Designing a minibinder against Mutator protein

The target, Mutator protein or one domain of it: MTEKIKNWVNICVLKNQEILLLNRQHDNFPGWIPPGGKVEFPESFFEAALRELKEETGLTALNLELKGISGFTNSIGNERFVFYDFLCTQFAGELSTSAEGEPKWWNLKDIDKIPMQDEIRKRLPLYFRKGSFESINYWDDNKKCISENKTILFD

The starting minibinder, 86 residues long: MTLTEKLEEKYAGFTEDQAQEELHRLMDAFDDADDRARHGGRTEENLAAAKEAEDIFATAIKVFRKNPGGRQAANFQVMHYNAIRR

Computed backbone of the complex, before any changes:
């Protein structure tokens, strides 16, 4: 069976100890998430990150650092979901609201209080380390659960 | 009949493996429709198709979370929903 790979980008925008998140309160499974989205053929991952940030927030990234690769596997269909995790610390433009959600700045001191999925919350501090990371969740089809998370820090 | 009632009836008697396969199928359908609405033209037709596919996938997750044998597959598919519905 041929493995299928789905590629996504995430962009963590940091300014003055604050990060930019999108409010997904109207979604069926609400919570705050970083900007991001699908990588579209034939763009590079860098190009996808620039495009998604602009589309979802109105901001033009002036820098992007690839901080890590994260994701999960899906044994049905033999699929791997890959997120390319970028950090943006310099940008231009003004925030605009998109159909994807309202963007808002959150202070990092409040990270434990932000309504968000645990996997997103656990990944956020990794963006701010000097080095890069890999963080993959594995689905066990027999037990029907995430059986393992492997996080590797590259210092 | 509401969408929830329709899916509860449709999925009655599904095995755990059938639930997992069905949720994957609905995930792919939502992924495709969402992509068309984001990048293939924001026409009324594309937006409506994405909303319909989203409603079906999200509702199926909620239905299977209540069913014996489908809960863990449904909880896993929340990750896909959140990845797609950024």
């Amino acid at each position: 069976m041929t493995e299928k790979i789905k590629n996504w980008v995430n962009i963590c925008v940091l300014k003055n100890q604050e990060i930019l998140l999108l409010n997904r309160q109207h979604d069926n499974f609400p919570g705050w998430i970083p900007p991001g989205g699908k990588v579209e053929f034939p763009e590079s991952f860098f190009e996808a990150a620039l495009r998604e940030l602009k589309e979802e927030t109105g901001l033009t990234a002036l820098n992007l650092e690839l901080k890590g690769i994260s994701g999960f596997t899906n044994s049905i269909g033999n699929e791997r979901f890959v997120f390319y995790d970028f950090l943006c610390t310099q940008f231009a433009g003004e925030l605009s609201t998109s159909a994807e959600g309202e963007p808002k700045w959150w202070n990092l001191k409040d990270i434990d209080k932000i309504p968000m999925q645990d996997e997103i919350r656990k990944r956020l501090p990794l963006y701010f380390r000097k080095g890069s990371f890999e963080s993959i969740n594995y689905w066990d089809d027999n037990k029907k659960c995430i059986s393992e998370n492997k996080t590797i820090l590259f210092d | 009949m509401t969408l929830t009632e329709k899916l509860e009836e449709k999925y009655a008697g599904f095995t755990e493996d059938q639930a997992q396969e069905e949720l994957h199928r609905l995930m792919d359908a939502f992924d495709d429709a969402d992509d068309r609405a984001r990048h293939g033209g924001r026409t009324e037709e594309n937006l409506a198709a994405a909303k319909e596919a989203e409603d079906i996938f999200a509702t199926a997750i909620k239905v299977f979370r209540k069913n014996p044998g489908g809960r863990q597959a449904a909880n896993f598919q929340v990750m896909h929903y959140n990845a797609i519905r950024r």

The site combined aromatic target residues (W8, F29, F72, F81, F83 and W139) with charged ones, including K6, K38, K144, D27 and E100. The binder met it with helices 2, 3 and 4 and its terminal residue. The structures and binding effects described here came from prediction, and none was measured.

1. R85A shortened a binder arginine in helix 4 that formed salt bridges with target D27 and E100 and a backbone hydrogen bond to target R24. Computed binding went down sharply from the starting design. No reliable pose emerged, so the lost charge pairs were only a possible cause in this setting.

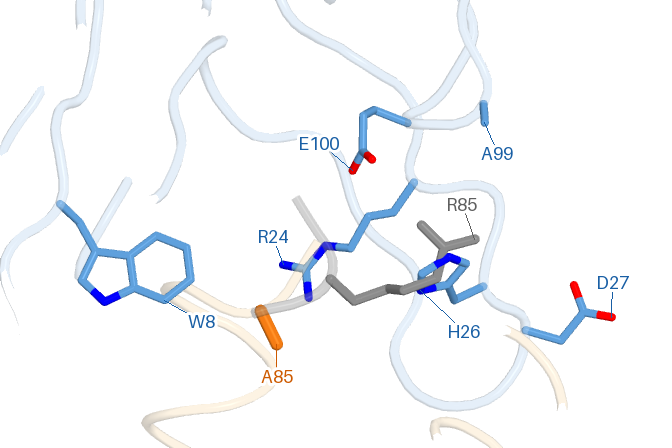
R85A is shown near target R24, D27 and E100, with the old side chain gray, the new one orange and target residues blue. Here and below, any dashes link polar atoms that lie close in one sampled model; the text counts only contacts that most of the models share.

2. D35N changed a helix 2 residue without steady target contacts, while K62I replaced a helix 3 lysine that hydrogen-bonded to target N28 and lay against F29. The pair was predicted to be very damaging. The binder's placement was uncertain, and neither replacement could be blamed alone.

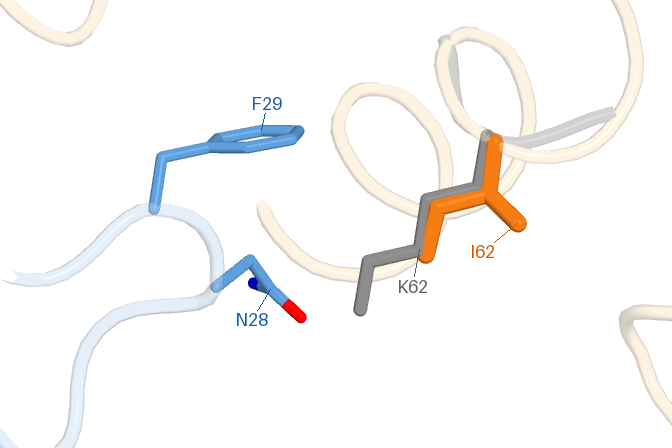
K62I is overlaid on the earlier pose beside target N28 and F29.

3. D17L replaced a helix 2 aspartate paired with target K144. The modelled interface deteriorated. Leucine only grazed that lysine, and binder H39 lost its hydrogen bond to target E40. Removing the salt bridge probably cost more than the hydrophobic side chain returned.

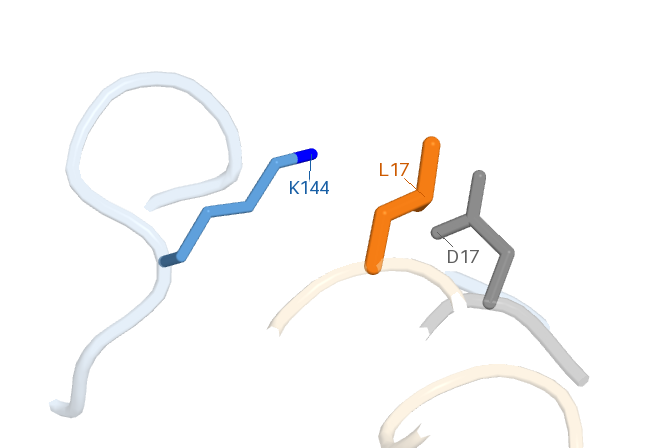
D17L is shown beside target K144.

4. Q72S and V78N altered helix 4 residues touching target K144 and F29, respectively. R86D replaced the terminal arginine, which contacted target W8 and I33 and hydrogen-bonded to N10 and the P34–G36 backbone. Computed binding fell steeply, with no dependable pose. An acid near target E56 and E100 may have contributed.

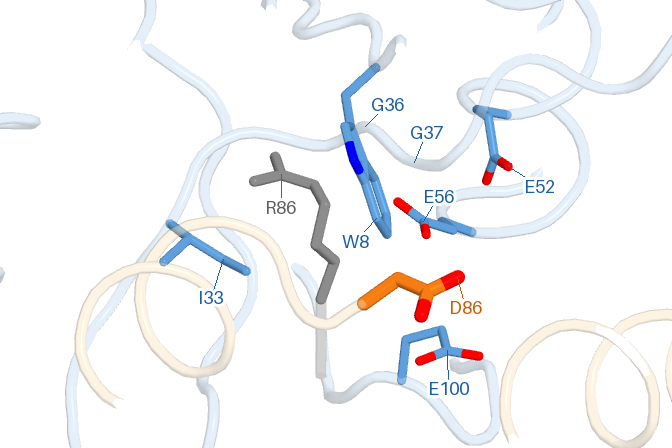
R86D is shown with target W8, I33, E56 and E100.

5. Q20R changed a helix 2 contact with target I76 and D141. In helix 4, A73L and A83M enlarged alanines, the first grazing target W139 and the second resting against target W8 and F83. The modelled interface deteriorated greatly. Crowding was plausible, but no trustworthy pose showed it.

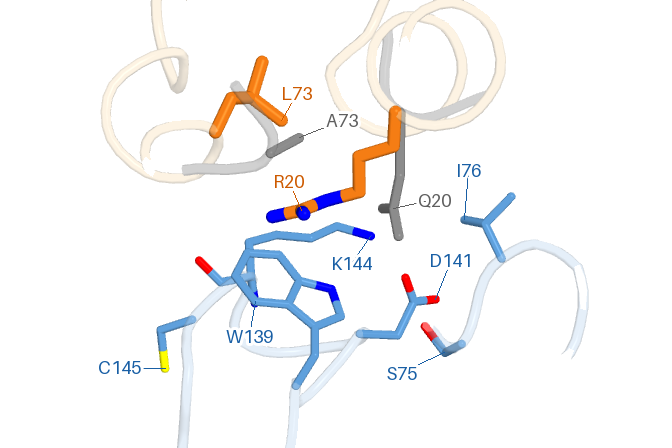
Q20R and A73L are overlaid on the earlier pose near target I76, W139 and D141.

6. In helix 2, E16D shortened a residue touching target K144, and H24I removed a histidine that met target I76 and hydrogen-bonded to E79. This design was predicted to be far weaker. Its geometry was unresolved, though isoleucine could not have kept a side-chain hydrogen bond.

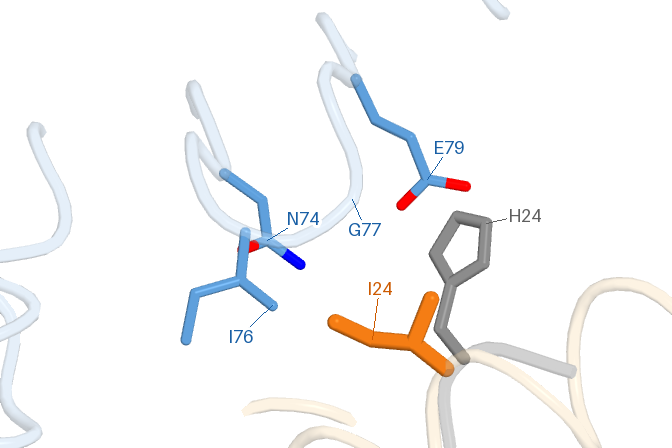
H24I is shown near target N74, I76 and E79.

7. R38E reversed a helix 2 charge with no steady partner, and R86L replaced the arginine bonded to the target's P34–G36 backbone. Computed binding went down, leaving the pose uncertain. Leucine's lack of side-chain hydrogen bond donors may have mattered, but its effect was not isolated.

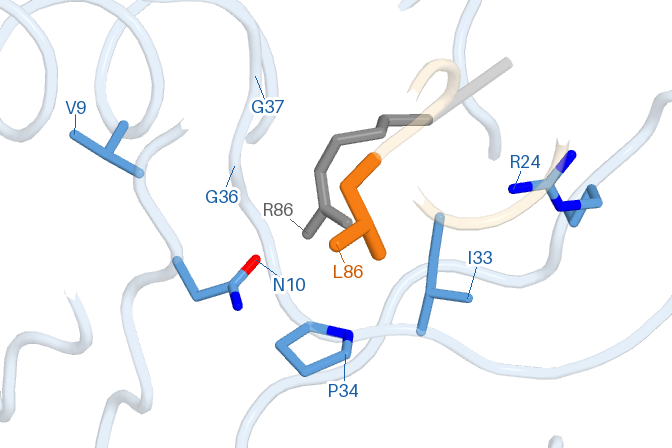
R86L is shown with target N10, I33, P34 and G36.

8. Q72H put a ring in place of the helix 4 glutamine lying against target K144. The replacement was predicted to be damaging. Without a reliable pose, the contacts offered no explanation.

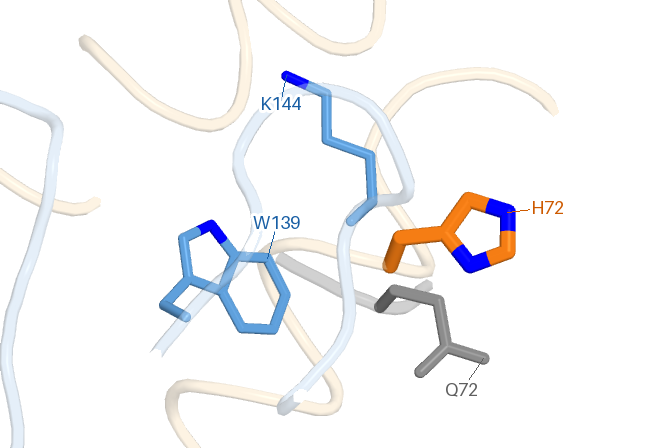
Q72H is overlaid on the earlier pose beside target W139 and K144.

9. D31Q neutralized a helix 2 aspartate paired with target K6 and K38, while H80T shrank a helix 4 residue touching target F72, N74 and F81. Computed binding went up greatly, making this the best design so far. Binder Q31 rested against target K6, and T80 against target F72 and F81. Binder D35 gained a salt bridge to target K6, while binder R85 lost one to target E100. Threonine may have fitted the aromatic surface better, though the replacements were not tested separately. Both were carried forward.

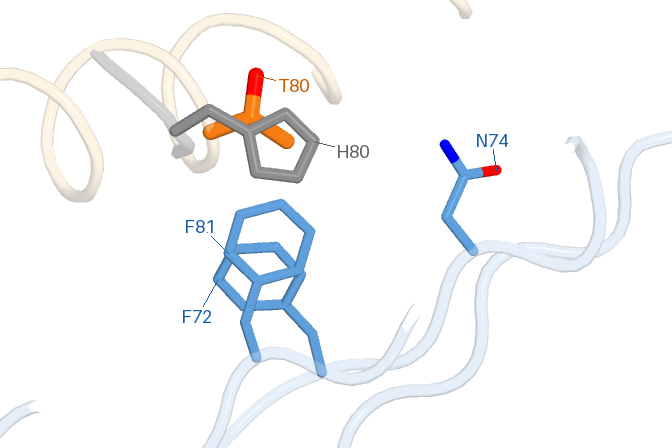
H80T is shown with target F72, N74 and F81.

10. E54D shortened a helix 3 acid near target D27, and Q72N and V78Q changed the helix 4 contacts with target K144 and F29. Compared with design 9, the modelled interface deteriorated severely. No settled pose was available to reveal the cause.

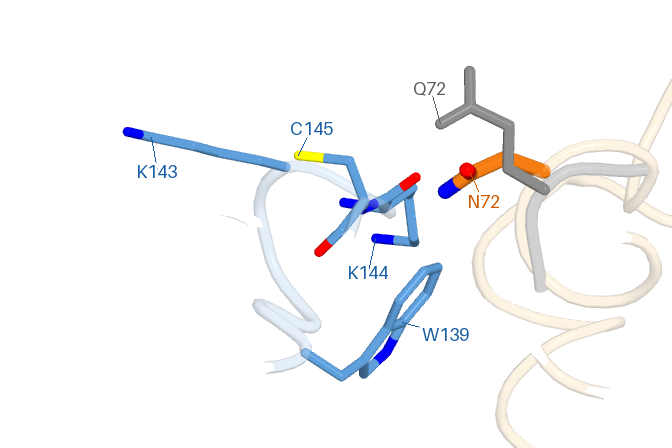
Q72N is overlaid on the earlier pose near target W139, K144 and C145.

11. Q72N and V78Q were next combined with A73L, at positions that had touched target K144, F29 and, faintly, W139. The modelled interface improved over design 9, and all three entered the best design so far. Binder N72 met target W139 and C145 and hydrogen-bonded to the K144 backbone. Binder L73 lay against target W139, and Q78 against target F29. The contrast with design 10 suggested a benefit from leucine packing, from retaining binder E54, or from both.

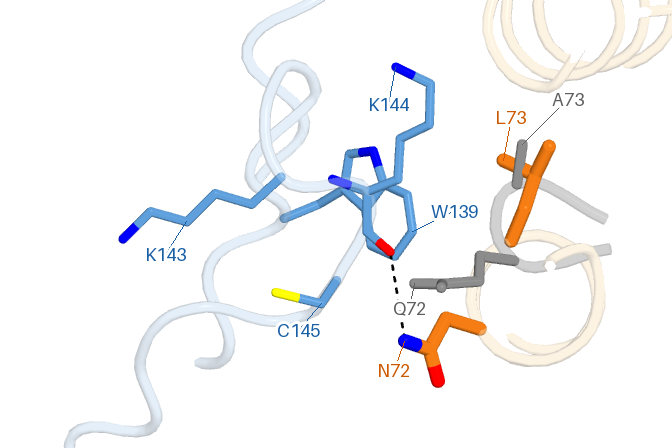
Q72N and A73L are shown with target W139, K144 and C145.

12. R85A was repeated on design 11, where the arginine paired with target D27 and E100 but also sat near positively charged R24. Computed binding was essentially unchanged, and the replacement was not kept. Alanine only brushed target R24. Given design 1, the revised interface had perhaps become less dependent on these salt bridges.

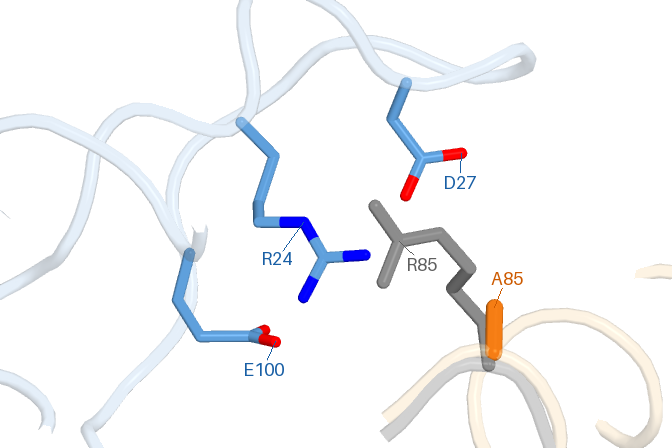
R85A is shown beside target R24, D27 and E100.

13. A58S altered a helix 3 contact with target N28 and F29, and F76L a helix 4 contact with target F72, N74 and W139. R86W replaced the terminal arginine, by then paired with target E56 and E100. Together they were predicted to be highly damaging. Serine added a hydrogen bond to target N28, leucine lost target N74, and tryptophan lay against target I33, F83 and I120, among others. The new contacts apparently failed to offset the lost salt bridges, the lost phenyl ring, or both.

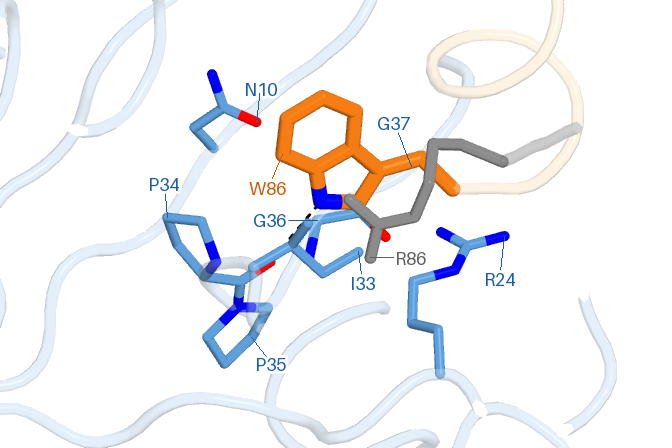
R86W is shown with target N10, I33, P34 and G36.

14. R38N removed a helix 2 arginine that now paired with target E40 beside K38. Y81H replaced a helix 4 tyrosine that hydrogen-bonded to target D27 and N28 and leaned on F29. Computed binding dropped markedly, and the binder could not be placed reliably. Disruption of either set of contacts could have been responsible.

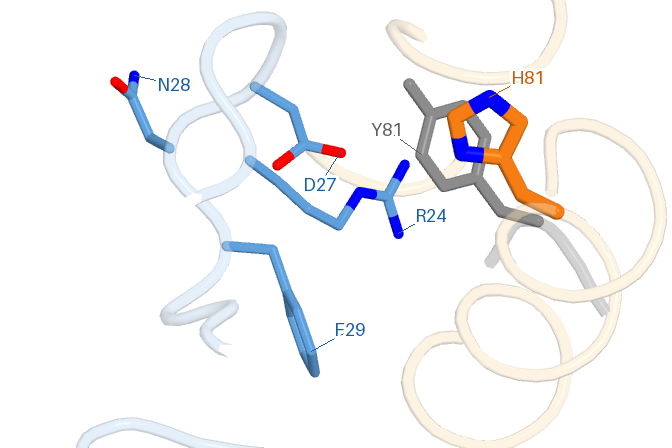
Y81H is shown near target D27, N28 and F29.

15. F76T alone removed the helix 4 ring that lay against target F72, N74 and W139. The modelled interface deteriorated greatly. Although the new contacts were uncertain, threonine was probably too small to cover this aromatic patch.

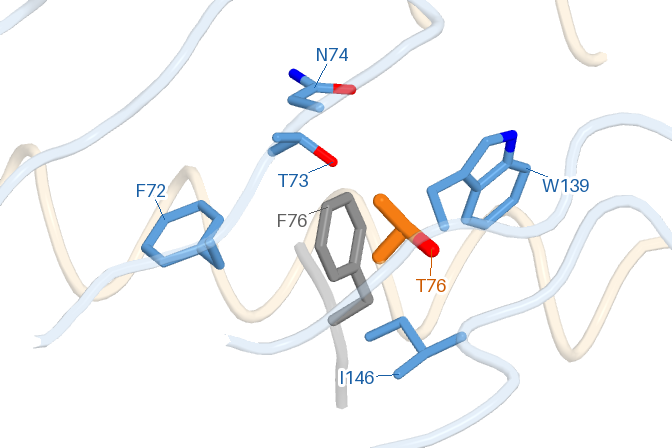
F76T is shown with target F72, N74, W139 and I146.

16. Q31E restored a negative charge at the helix 2 position touching target K6. It was predicted to be advantageous and was kept in the best design so far. Glutamate preserved the packing and formed a salt bridge with target K6, while binder D35 lost its own. Since glutamine and glutamate have nearly the same shape, charge was the likely reason.

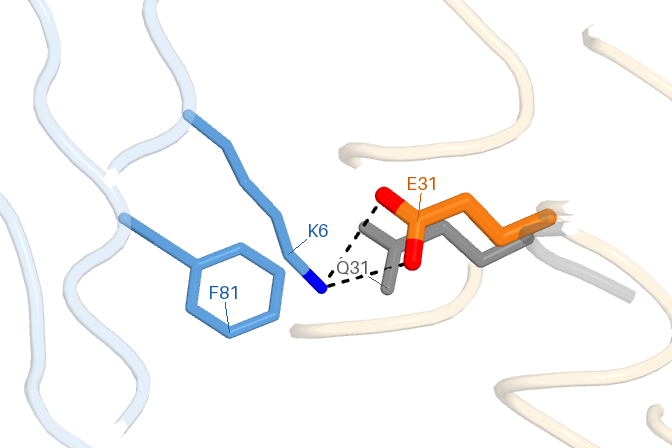
Q31E is shown beside target K6 and F81.

17. L73D and T80D put acids at helix 4 positions that had touched target W139 and the F72–F81 pair, respectively. Relative to design 16, computed binding went down steeply, with no credible pose. The cost of stripping water from charges against aromatic rings was a plausible cause.

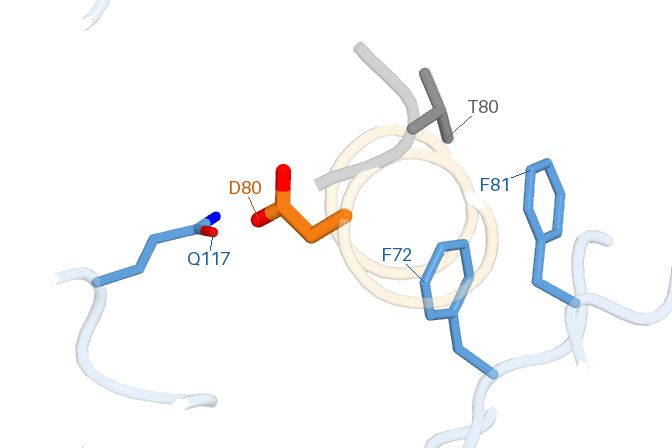
T80D is overlaid on the earlier pose near target F72, F81 and Q117.

18. In helix 4, Y81A removed the ring contacting target D27, N28 and F29, I84V trimmed a residue whose backbone bonded to target K38, and R85E reversed the charge facing target D27 and E100. The combination was predicted to be severely damaging. The pose was unresolved, but lost tyrosine contacts and repulsion between acids may both have contributed.

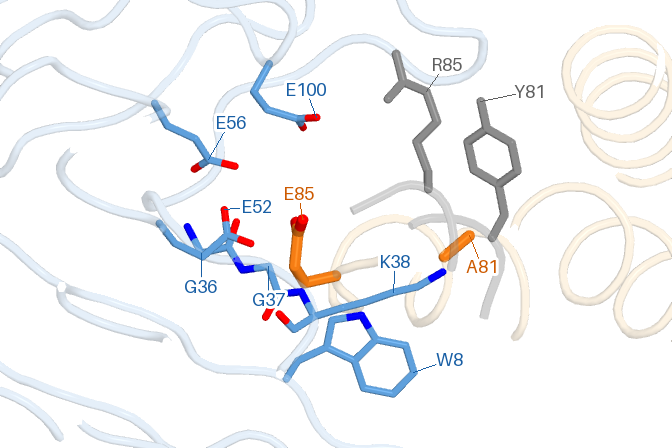
R85E and Y81A are overlaid on the earlier pose, with target W8, K38, E56 and E100.

Design 16 was the best overall, with predicted binding far better than the start. It carried D31E, Q72N, A73L, V78Q and H80T: MTLTEKLEEKYAGFTEDQAQEELHRLMDAFEDADDRARHGGRTEENLAAAKEAEDIFATAIKVFRKNPGGRNLANFQQMTYNAIRR

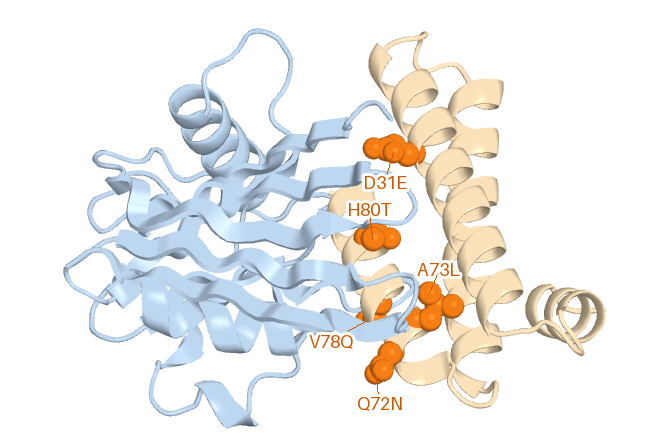
The final complex is shown with the target pale blue, the binder pale orange and side chains that differ from the start as orange spheres.

Against this target, the predictions favored a helix 4 that covered the aromatic surface with uncharged side chains. The clearest case was the large ring of binder F76 against target F72 and W139. Compact T80, hydrophobic L73 and the amides N72 and Q78 also belonged to the preferred binder, although each arrived with other replacements. On helix 2, single replacements supported acids at binder positions 17 and 31, facing target K144 and K6.

The predictions also favored keeping binder Y81 against the target's D27–F29 loop and binder R86 among backbone groups and acids, on evidence from combined replacements only. Binder R85 mattered at the start but was dispensable later. Changes to avoid included a small residue at binder position 76, histidine at 72 and leucine at 17 and, less certainly, acids facing the target's aromatic or acidic patches.